# Mutating a minibinder against a Halobacillus DUF309 domain-containing protein

Target, a DUF309 domain-containing protein from Halobacillus: MYPKSYIEFLAHFHGTRDYFECHEVLEEYWKEVEPGCRNSVWVLFIQFAVTLYHYRRGNLKGALILINKTIEKLPSNYDRIYTLGINAQELHKLSTSVKNNIERKAPYKSVMLPINEPELQQYVKRICIEWNVPYGQPSDLSDEKLIHRHIKWNRT

Starting minibinder, 68 residues: MRKLTKKEKDNVIVFIREQMREAGFTKEEIGTPAFYKNLFAIAKEFYPDVSDEEISKLAKELIERLKQ

Here is the predicted structure of the unmutated complex.
Amino acid sequence: MYPKSYIEFLAHFHGTRDYFECHEVLEEYWKEVEPGCRNSVWVLFIQFAVTLYHYRRGNLKGALILINKTIEKLPSNYDRIYTLGINAQELHKLSTSVKNNIERKAPYKSVMLPINEPELQQYVKRICIEWNVPYGQPSDLSDEKLIHRHIKWNRT
Amino acid sequence: MRKLTKKEKDNVIVFIREQMREAGFTKEEIGTPAFYKNLFAIAKEFYPDVSDEEISKLAKELIERLKQ
Repeated sequence: MYPKSYIEFLAHFHGTRDYFECHEVLEEYWKEVEPGCRNSVWVLFIQFAVTLYHYRRGNLKGALILINKTIEKLPSNYDRIYTLGINAQELHKLSTSVKNNIERKAPYKSVMLPINEPELQQYVKRICIEWNVPYGQPSDLSDEKLIHRHIKWNRT
Repeated sequence: MRKLTKKEKDNVIVFIREQMREAGFTKEEIGTPAFYKNLFAIAKEFYPDVSDEEISKLAKELIERLKQ
């Protein structure tokens, strides 16, 4: 029903708060299934997660660029987002709220993607249990390795 | 344009590497004309109030750091 990479993305987003892994898992999947499609729903989710990565690190300029790109992709992806078990209207509201907080230079706060399907939420929670991380925990801002983990030119 | 702090430069480097990798550039393509054109556009978006001359200087510095 849902791609494994998408479920792992959600488990990283809500459990580990590892936005670097969010990027890696979905980028690998996106290049497999829709290479070069920049208006892809997968790129939308990637850019949302990487917004929070930059926001959490205090790179407000980078965060603002990416949340604007995320918002630009929302209208054309509403049906796909809904099919993926996310409330697209609530994601749009959340994205706008994140943008406004970046513009106000408000402190970073961890957010929850608006999962609309109980079955999807249960899959994500099972993965979090397997990884021994609490579903829905806020970012641990004292975890310097996690917060400053960044993309290398090659993953390996 | 004011001088960027070390932290600001590091943040720009991280952001640029992410965008260029996502765009499909390889490490071997760093410094090619196509790479520079894309890097310049990203740097301009990051610093929209900075002159093209200063963005060009920043882009050249970033290329050297990305090669390392």

All structures and binding changes here are a computational model's predictions, not experimental observations.

Variant 1. N11E/T32S comes out behind the starting design in the prediction. N11, on binder helix 1, hydrogen-bonds to target R57 and rests against target N59, while the binder's loop residue T32 makes no lasting contact. The variant cannot be placed reliably on the target. Trading an amide for a charged carboxylate may upset the contact with R57, though the two mutations are not separated here.

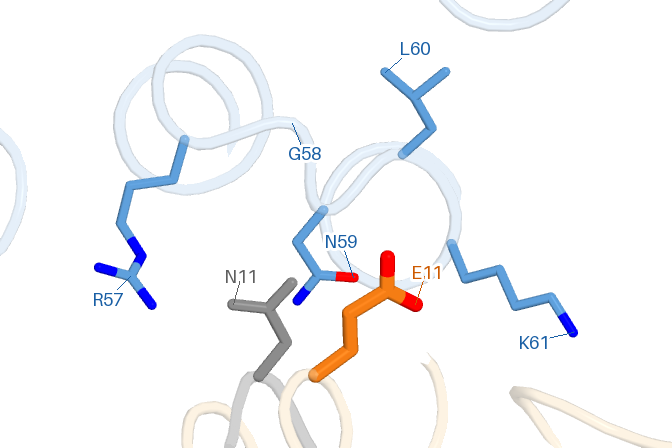
N11E overlaid on the earlier pose near target R57, N59 and K61, with the old side chain in gray, the new one in orange and target residues in blue. Each close-up shows one of several predicted models, with close polar atoms joined by dashes; the text goes by what most predictions agree on, which may be fewer bonds.

Variant 2. For E22A/N38A, the predicted effect is negative. E22 on binder helix 1 only grazes target E27, W30, V43 and Q47, and N38 on helix 2 has no steady partner on the target. With both cut to alanine, the binding mode becomes uncertain. Such faint contacts do not explain the loss or identify the mutation responsible.

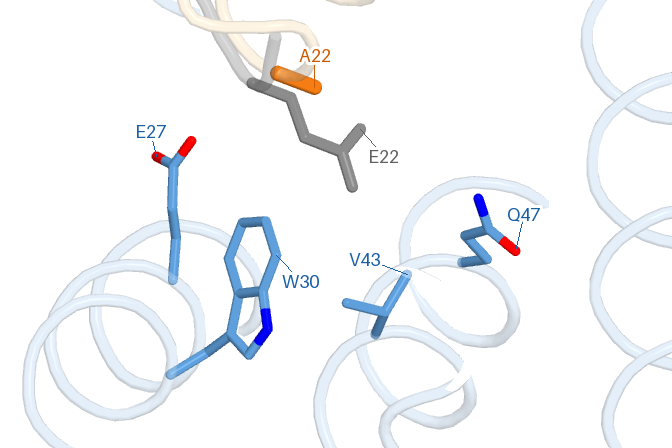
E22A overlaid on the earlier pose, with target E27, W30, V43 and Q47.

Variant 3. K57A is predicted to bind more weakly than the incumbent, which is still the starting design. K57 sits on binder helix 3 and makes no sustained contact with the target, yet the alanine variant yields no dependable complex. The contacts offer no explanation.

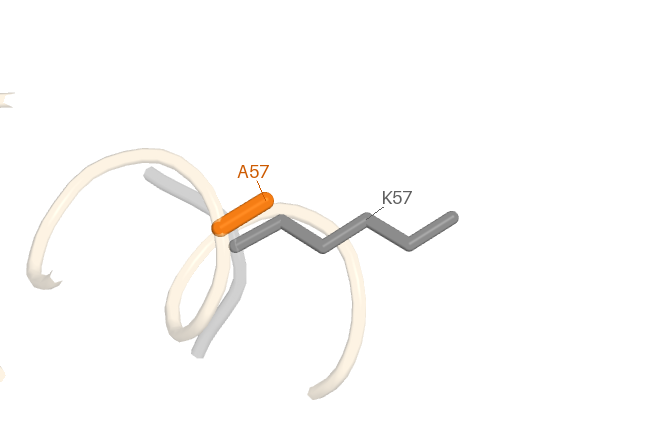
K57A overlaid on the earlier pose, with no target residue close enough to draw.

Variant 4. E18K/E22D falls behind in the prediction. E18, on binder helix 1, hydrogen-bonds to target H54 and lies against target I151. Lysine reverses the charge and cannot accept a hydrogen bond, which plausibly spoils the pairing with H54. The variant's placement is unresolved, however, and the shorter acid at position 22 may also contribute.

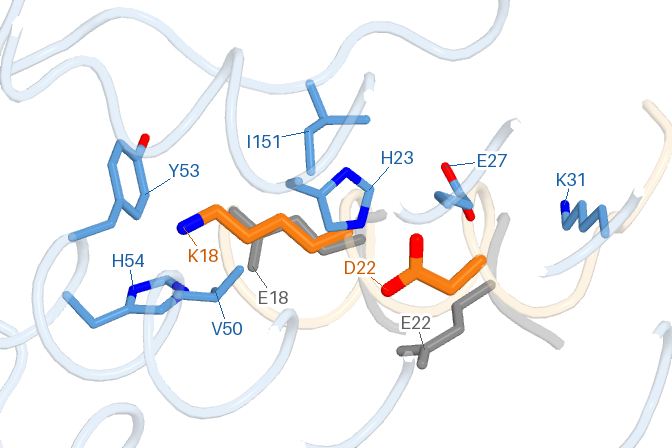
E18K/E22D overlaid on the earlier pose, among target residues including H23, E27, H54 and I151.

Variant 5. N11H/E22K has a negative predicted effect. Histidine puts a bulkier ring where the binder's amide bonds to target R57, and lysine reverses a charge near target E27 and W30. No trustworthy pose emerges, so either change to helix 1 could be at fault.

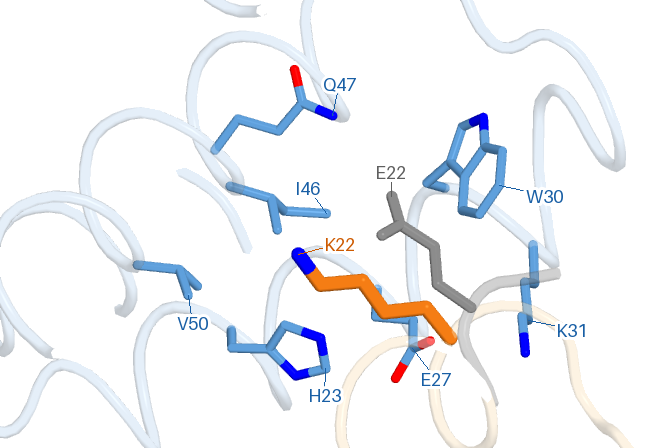
E22K overlaid on the earlier pose, near target E27, W30, K31 and Q47.

Variant 6. With F15E/E45N, the binder is predicted to bind more weakly. F15 on helix 1 nestles among target H54, G62, I65 and L66, while E45 on helix 2 leans on target I65 and forms a salt bridge with target K69. The variant has no well-defined pose. A charge on that largely nonpolar patch is probably costly, and neutral asparagine cannot keep the salt bridge.

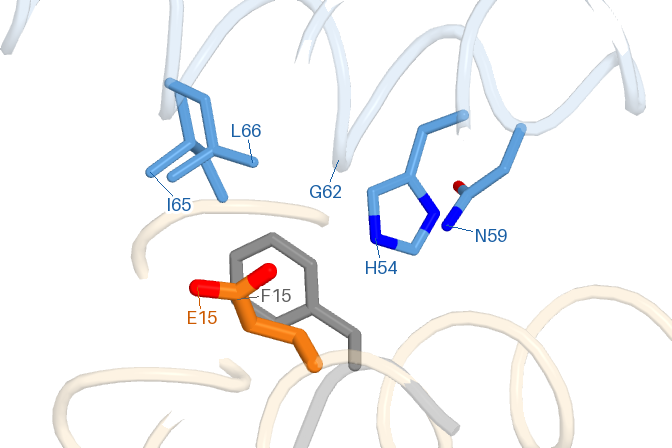
F15E overlaid on the earlier pose, facing target H54, G62, I65 and L66.

Variant 7. A23Q/F25Y comes out behind in the prediction. A23 on binder helix 1 just brushes target R38, and F25 in the following loop does the same with target W153. Both replacements add size and polarity, and the model no longer settles on a complex. These marginal contacts do not show why.

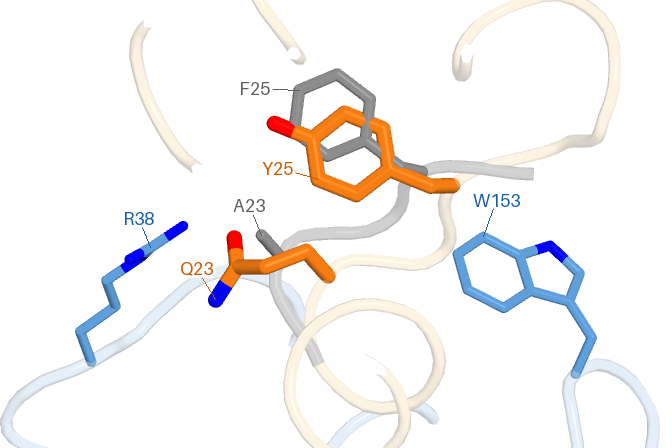
A23Q/F25Y overlaid on the earlier pose, with target R38 and W153.

Variant 8. F46Y is predicted to bind much more tightly and becomes the incumbent. On binder helix 2, F46 lies against target K61, G62 and I65. Tyrosine keeps the packing with K61 and I65, gives up G62 and adds a hydrogen bond to target N59. Elsewhere, binder R21 comes into contact with target W153. The likely benefit is a hydroxyl that reaches a polar partner while the ring still covers nonpolar surface.

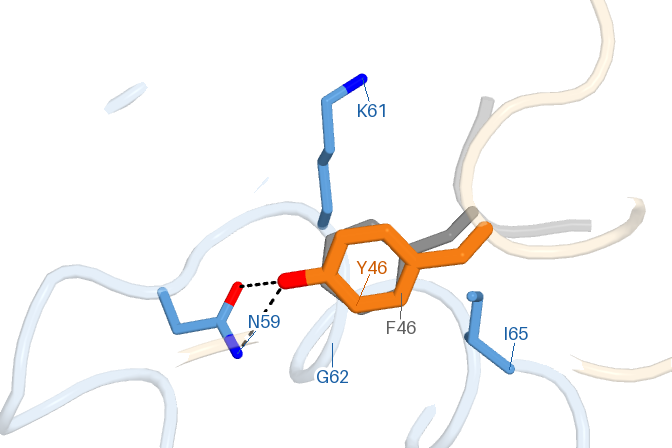
F46Y with target N59, K61, G62 and I65.

Variant 9. N11E, now tried alone on the F46Y incumbent, has a strongly negative predicted effect. The glutamate still touches target N59 but loses the hydrogen bond to target R57. Binder Y46 picks up target G62, and binder R17 loses its packing with target K152. An acid might seem a natural partner for arginine, but the result suggests that this site needs a hydrogen-bond donor, which an amide has and a carboxylate lacks.

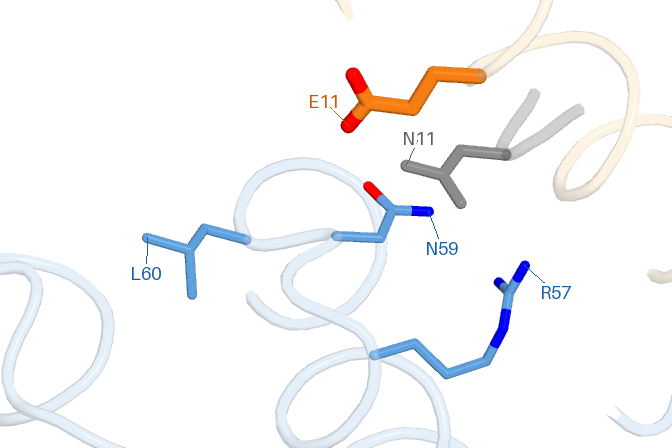
N11E with target R57, N59 and L60.

Variant 10. E22K on its own lands far behind in the prediction. In the incumbent's model, binder E22 rests on target W30 and hydrogen-bonds to target Q47. The lysine variant cannot be positioned with any certainty. A long, positive side chain may fit poorly here, perhaps because target K31 is close by.

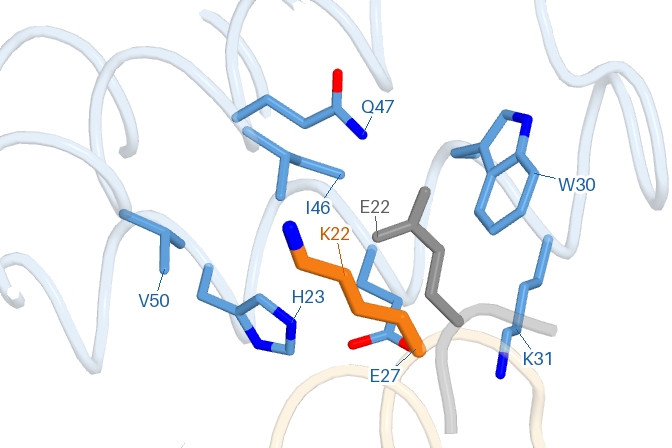
E22K overlaid on the earlier pose, with target E27, W30, K31 and Q47 among its neighbours.

Variant 11. K7E/F15Y is predicted to bind far more weakly. On binder helix 1, position 7 loses its glancing contact with target R57, and Y15 keeps target I65 and L66 but no longer reaches H54 or G62. The neighbours rearrange: binder V14 trades target H150 for H54, E18 loses target I151, and R17 packs against I151 and takes over from R21 in bonding to the target K152 backbone. The added hydroxyl may not fit the snug phenylalanine site, although K7E could share the blame.

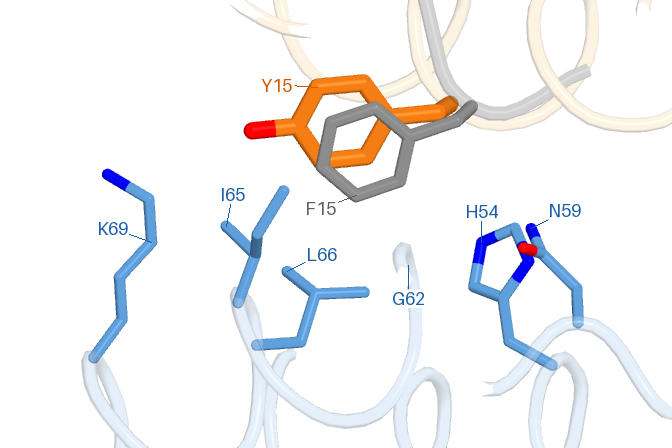
F15Y with target H54, G62, I65 and L66.

Variant 12. The predicted effect of F15E/R17Y is strongly negative. In the incumbent, R17 on helix 1 hydrogen-bonds to the backbone of target I151 and lies along target K152 and W153. The variant gives no reliable structure of the complex. Both variants carrying F15E lose, consistent with a charge being unwelcome beside target I65 and L66, but neither tests it alone.

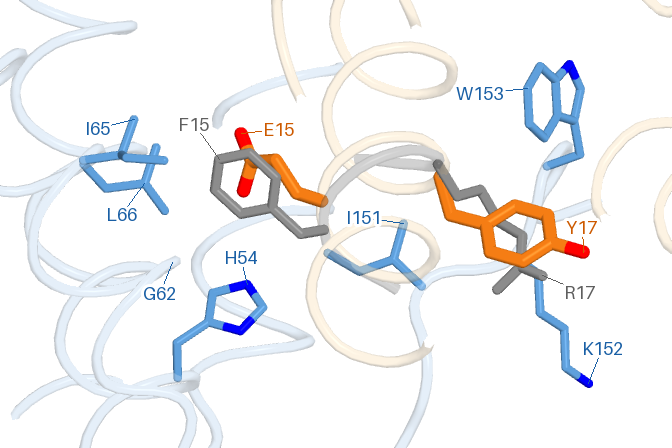
F15E/R17Y overlaid on the earlier pose, with target H54, I65, L66, I151 and W153.

Variant 13. R17K/E22A comes out ahead in the prediction, and both mutations join F46Y in the incumbent. K17 only skims target H150, I151 and W153, without arginine's backbone hydrogen bond in this model. A22 gives up the bond to target Q47 and lightly touches target E27, W30 and K31. Binder R21 also loses its bond to the target K152 backbone, so the contacts do not explain the gain. Removing an acid near target E27 without adding a long side chain might help, but E22A also appears in the losing variant 2, and neither mutation can be credited alone.

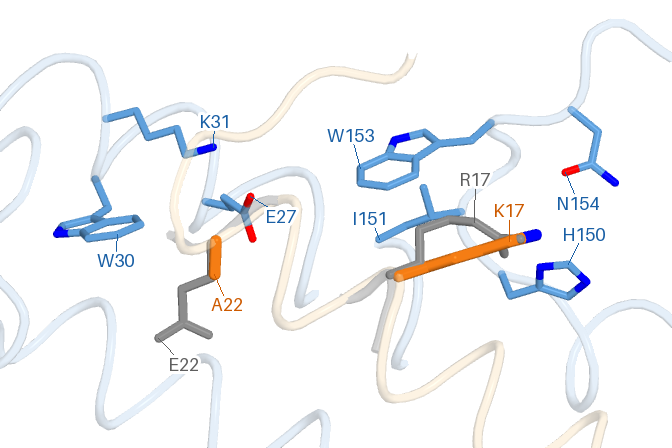
R17K/E22A with target E27, W30, K31, H150, I151 and W153.

Variant 14. E45K/Y46H is predicted to bind much more weakly than the new incumbent. These neighbours on binder helix 2 supply the salt bridge to target K69 and the hydrogen bond to target N59, and both touch target I65. The variant's pose is indeterminate. Lysine would probably repel K69, and the shorter histidine may fail to reach N59.

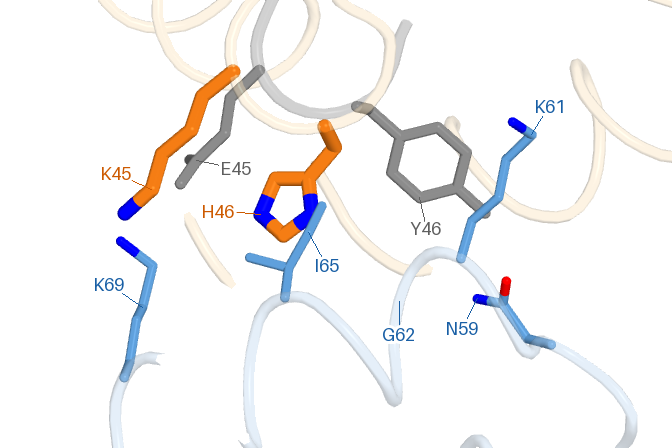
E45K/Y46H overlaid on the earlier pose, with target N59, K61, I65 and K69.

Variant 15. F35I/E45Q ends up far behind in the prediction. F35 on binder helix 2 sits against target W153, a contact between aromatic rings that isoleucine cannot reproduce. Glutamine keeps the length of E45 but lacks the charge that pairs with target K69. No convincing complex is found, and either loss could account for that.

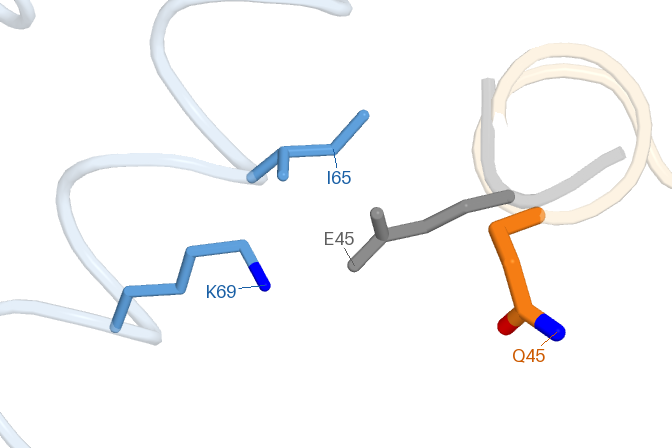
E45Q overlaid on the earlier pose, with target I65 and K69.

Variant 16. For N11Q/K57A the predicted effect is positive, and the pair is carried forward. Binder Q11 hydrogen-bonds to the backbone of target R57 and stays against target N59, while binder A57, like the lysine before it, has no steady target contact. Glutamine retains the amide donor that the equally long glutamate lacks, and may reach the backbone more comfortably than asparagine. Since K57A alone loses in variant 3, N11Q is the likelier source of the gain, though that comparison involves a different background.

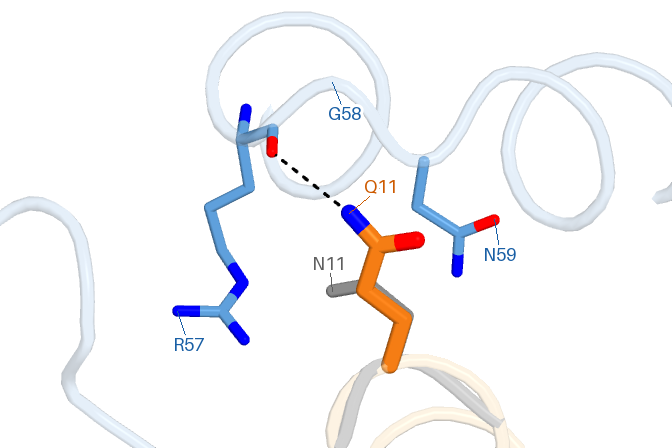
N11Q with target R57, G58 and N59.

Variant 17. Q68R is about level with the incumbent in the prediction and is not kept. The binder's last residue makes only fleeting contact with target N154, whether it is glutamine or arginine. The added charge appears to find no useful partner.

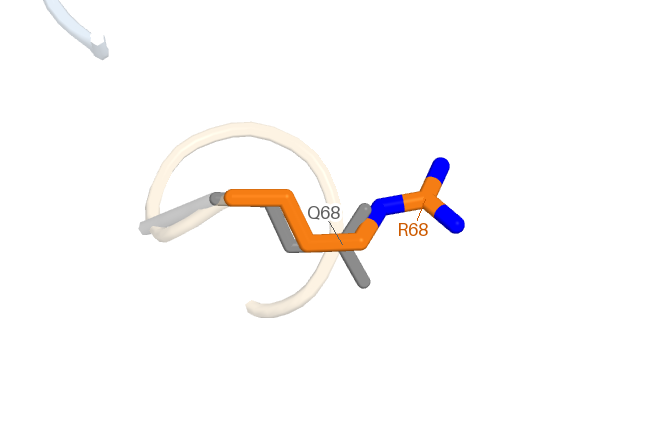
Q68R, with no target residue close enough to draw.

Variant 18. T26Y/E45M has a large negative predicted effect. T26 lies in a binder loop with no persistent target contact. Methionine at position 45 could in principle still cover target I65, but it cannot form a salt bridge with target K69. The variant's placement is doubtful, and the lost charge is a plausible cause, though a bulky tyrosine in the loop may also matter.

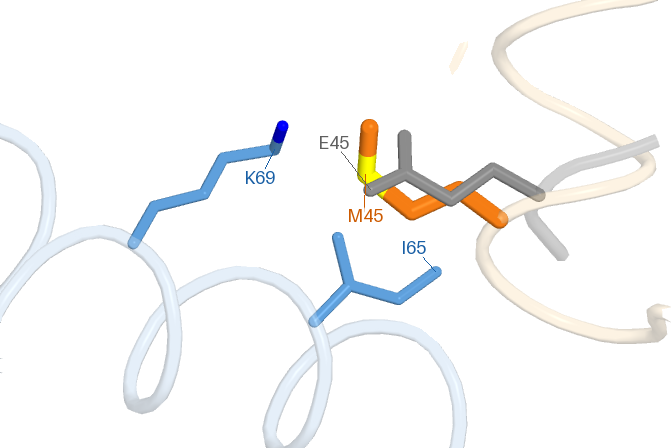
E45M overlaid on the earlier pose, with target I65 and K69.

Variant 19. Y46A/L66H is predicted to bind far more weakly. Alanine removes both the ring that covers target K61 and I65 and the hydroxyl available to target N59. The binder's own L66, on helix 3, has no regular contact with the target, though histidine there could disturb the fold. No credible pose results, which fits an important role for Y46 without isolating it.

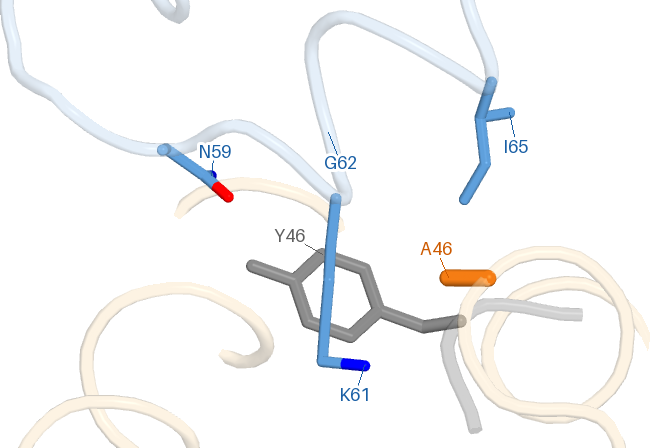
Y46A overlaid on the earlier pose, with target N59, K61, G62 and I65.

The best design overall is variant 16, which carries N11Q/R17K/E22A/F46Y/K57A. It is predicted to bind much more tightly than the starting design, and its interface is modelled with confidence.

Final sequence: MRKLTKKEKDQVIVFIKEQMRAAGFTKEEIGTPAFYKNLFAIAKEYYPDVSDEEISALAKELIERLKQ

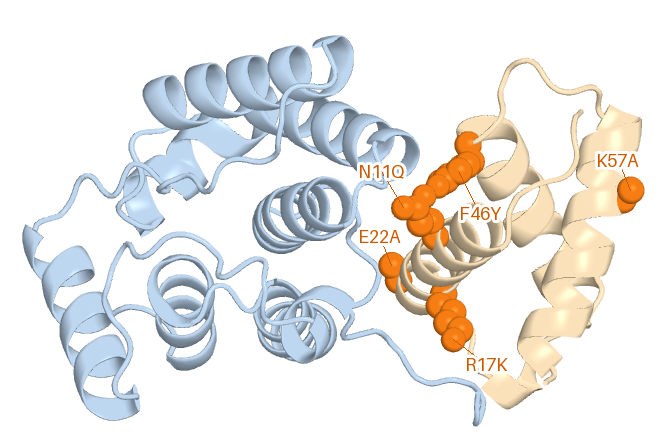
The whole final complex, with the target in pale blue, the binder in pale orange and the side chains that differ from the start as orange spheres.

Against this target, the predictions favor aromatic rings on the patch around target G62 and I65, edged by well-matched polar contacts. Binder position 15 does best as phenylalanine, against target H54, G62, I65 and L66. Position 46 prefers tyrosine, which combines packing with a hydrogen bond to target N59 and is the only gain traced to a single mutation. Position 11 favors a neutral amide, with glutamine reaching the backbone of target R57. Position 45 appears to need an acid opposite target K69: every replacement loses, although each comes with a second mutation.

The favored design also keeps binder E18 bonded to target H54, R21 in salt bridges with target E24 and E27, and V14 against target Y53 and H150. Binder M20, K27, I30 and F35 surround target W153. Most of these positions are never mutated, so their importance is inferred from the structure. Lysine at 17 and alanine at 22 are favored as a pair, and in the final model K17 does hydrogen-bond to the backbone of target I151.

The predictions argue most directly against glutamate at binder position 11 and lysine at 22. With less certainty, because the mutations come in pairs, they also disfavor a charge or hydroxyl at 15, a reversed charge at 18, loss of the acid at 45, and smaller side chains in place of F35 or Y46.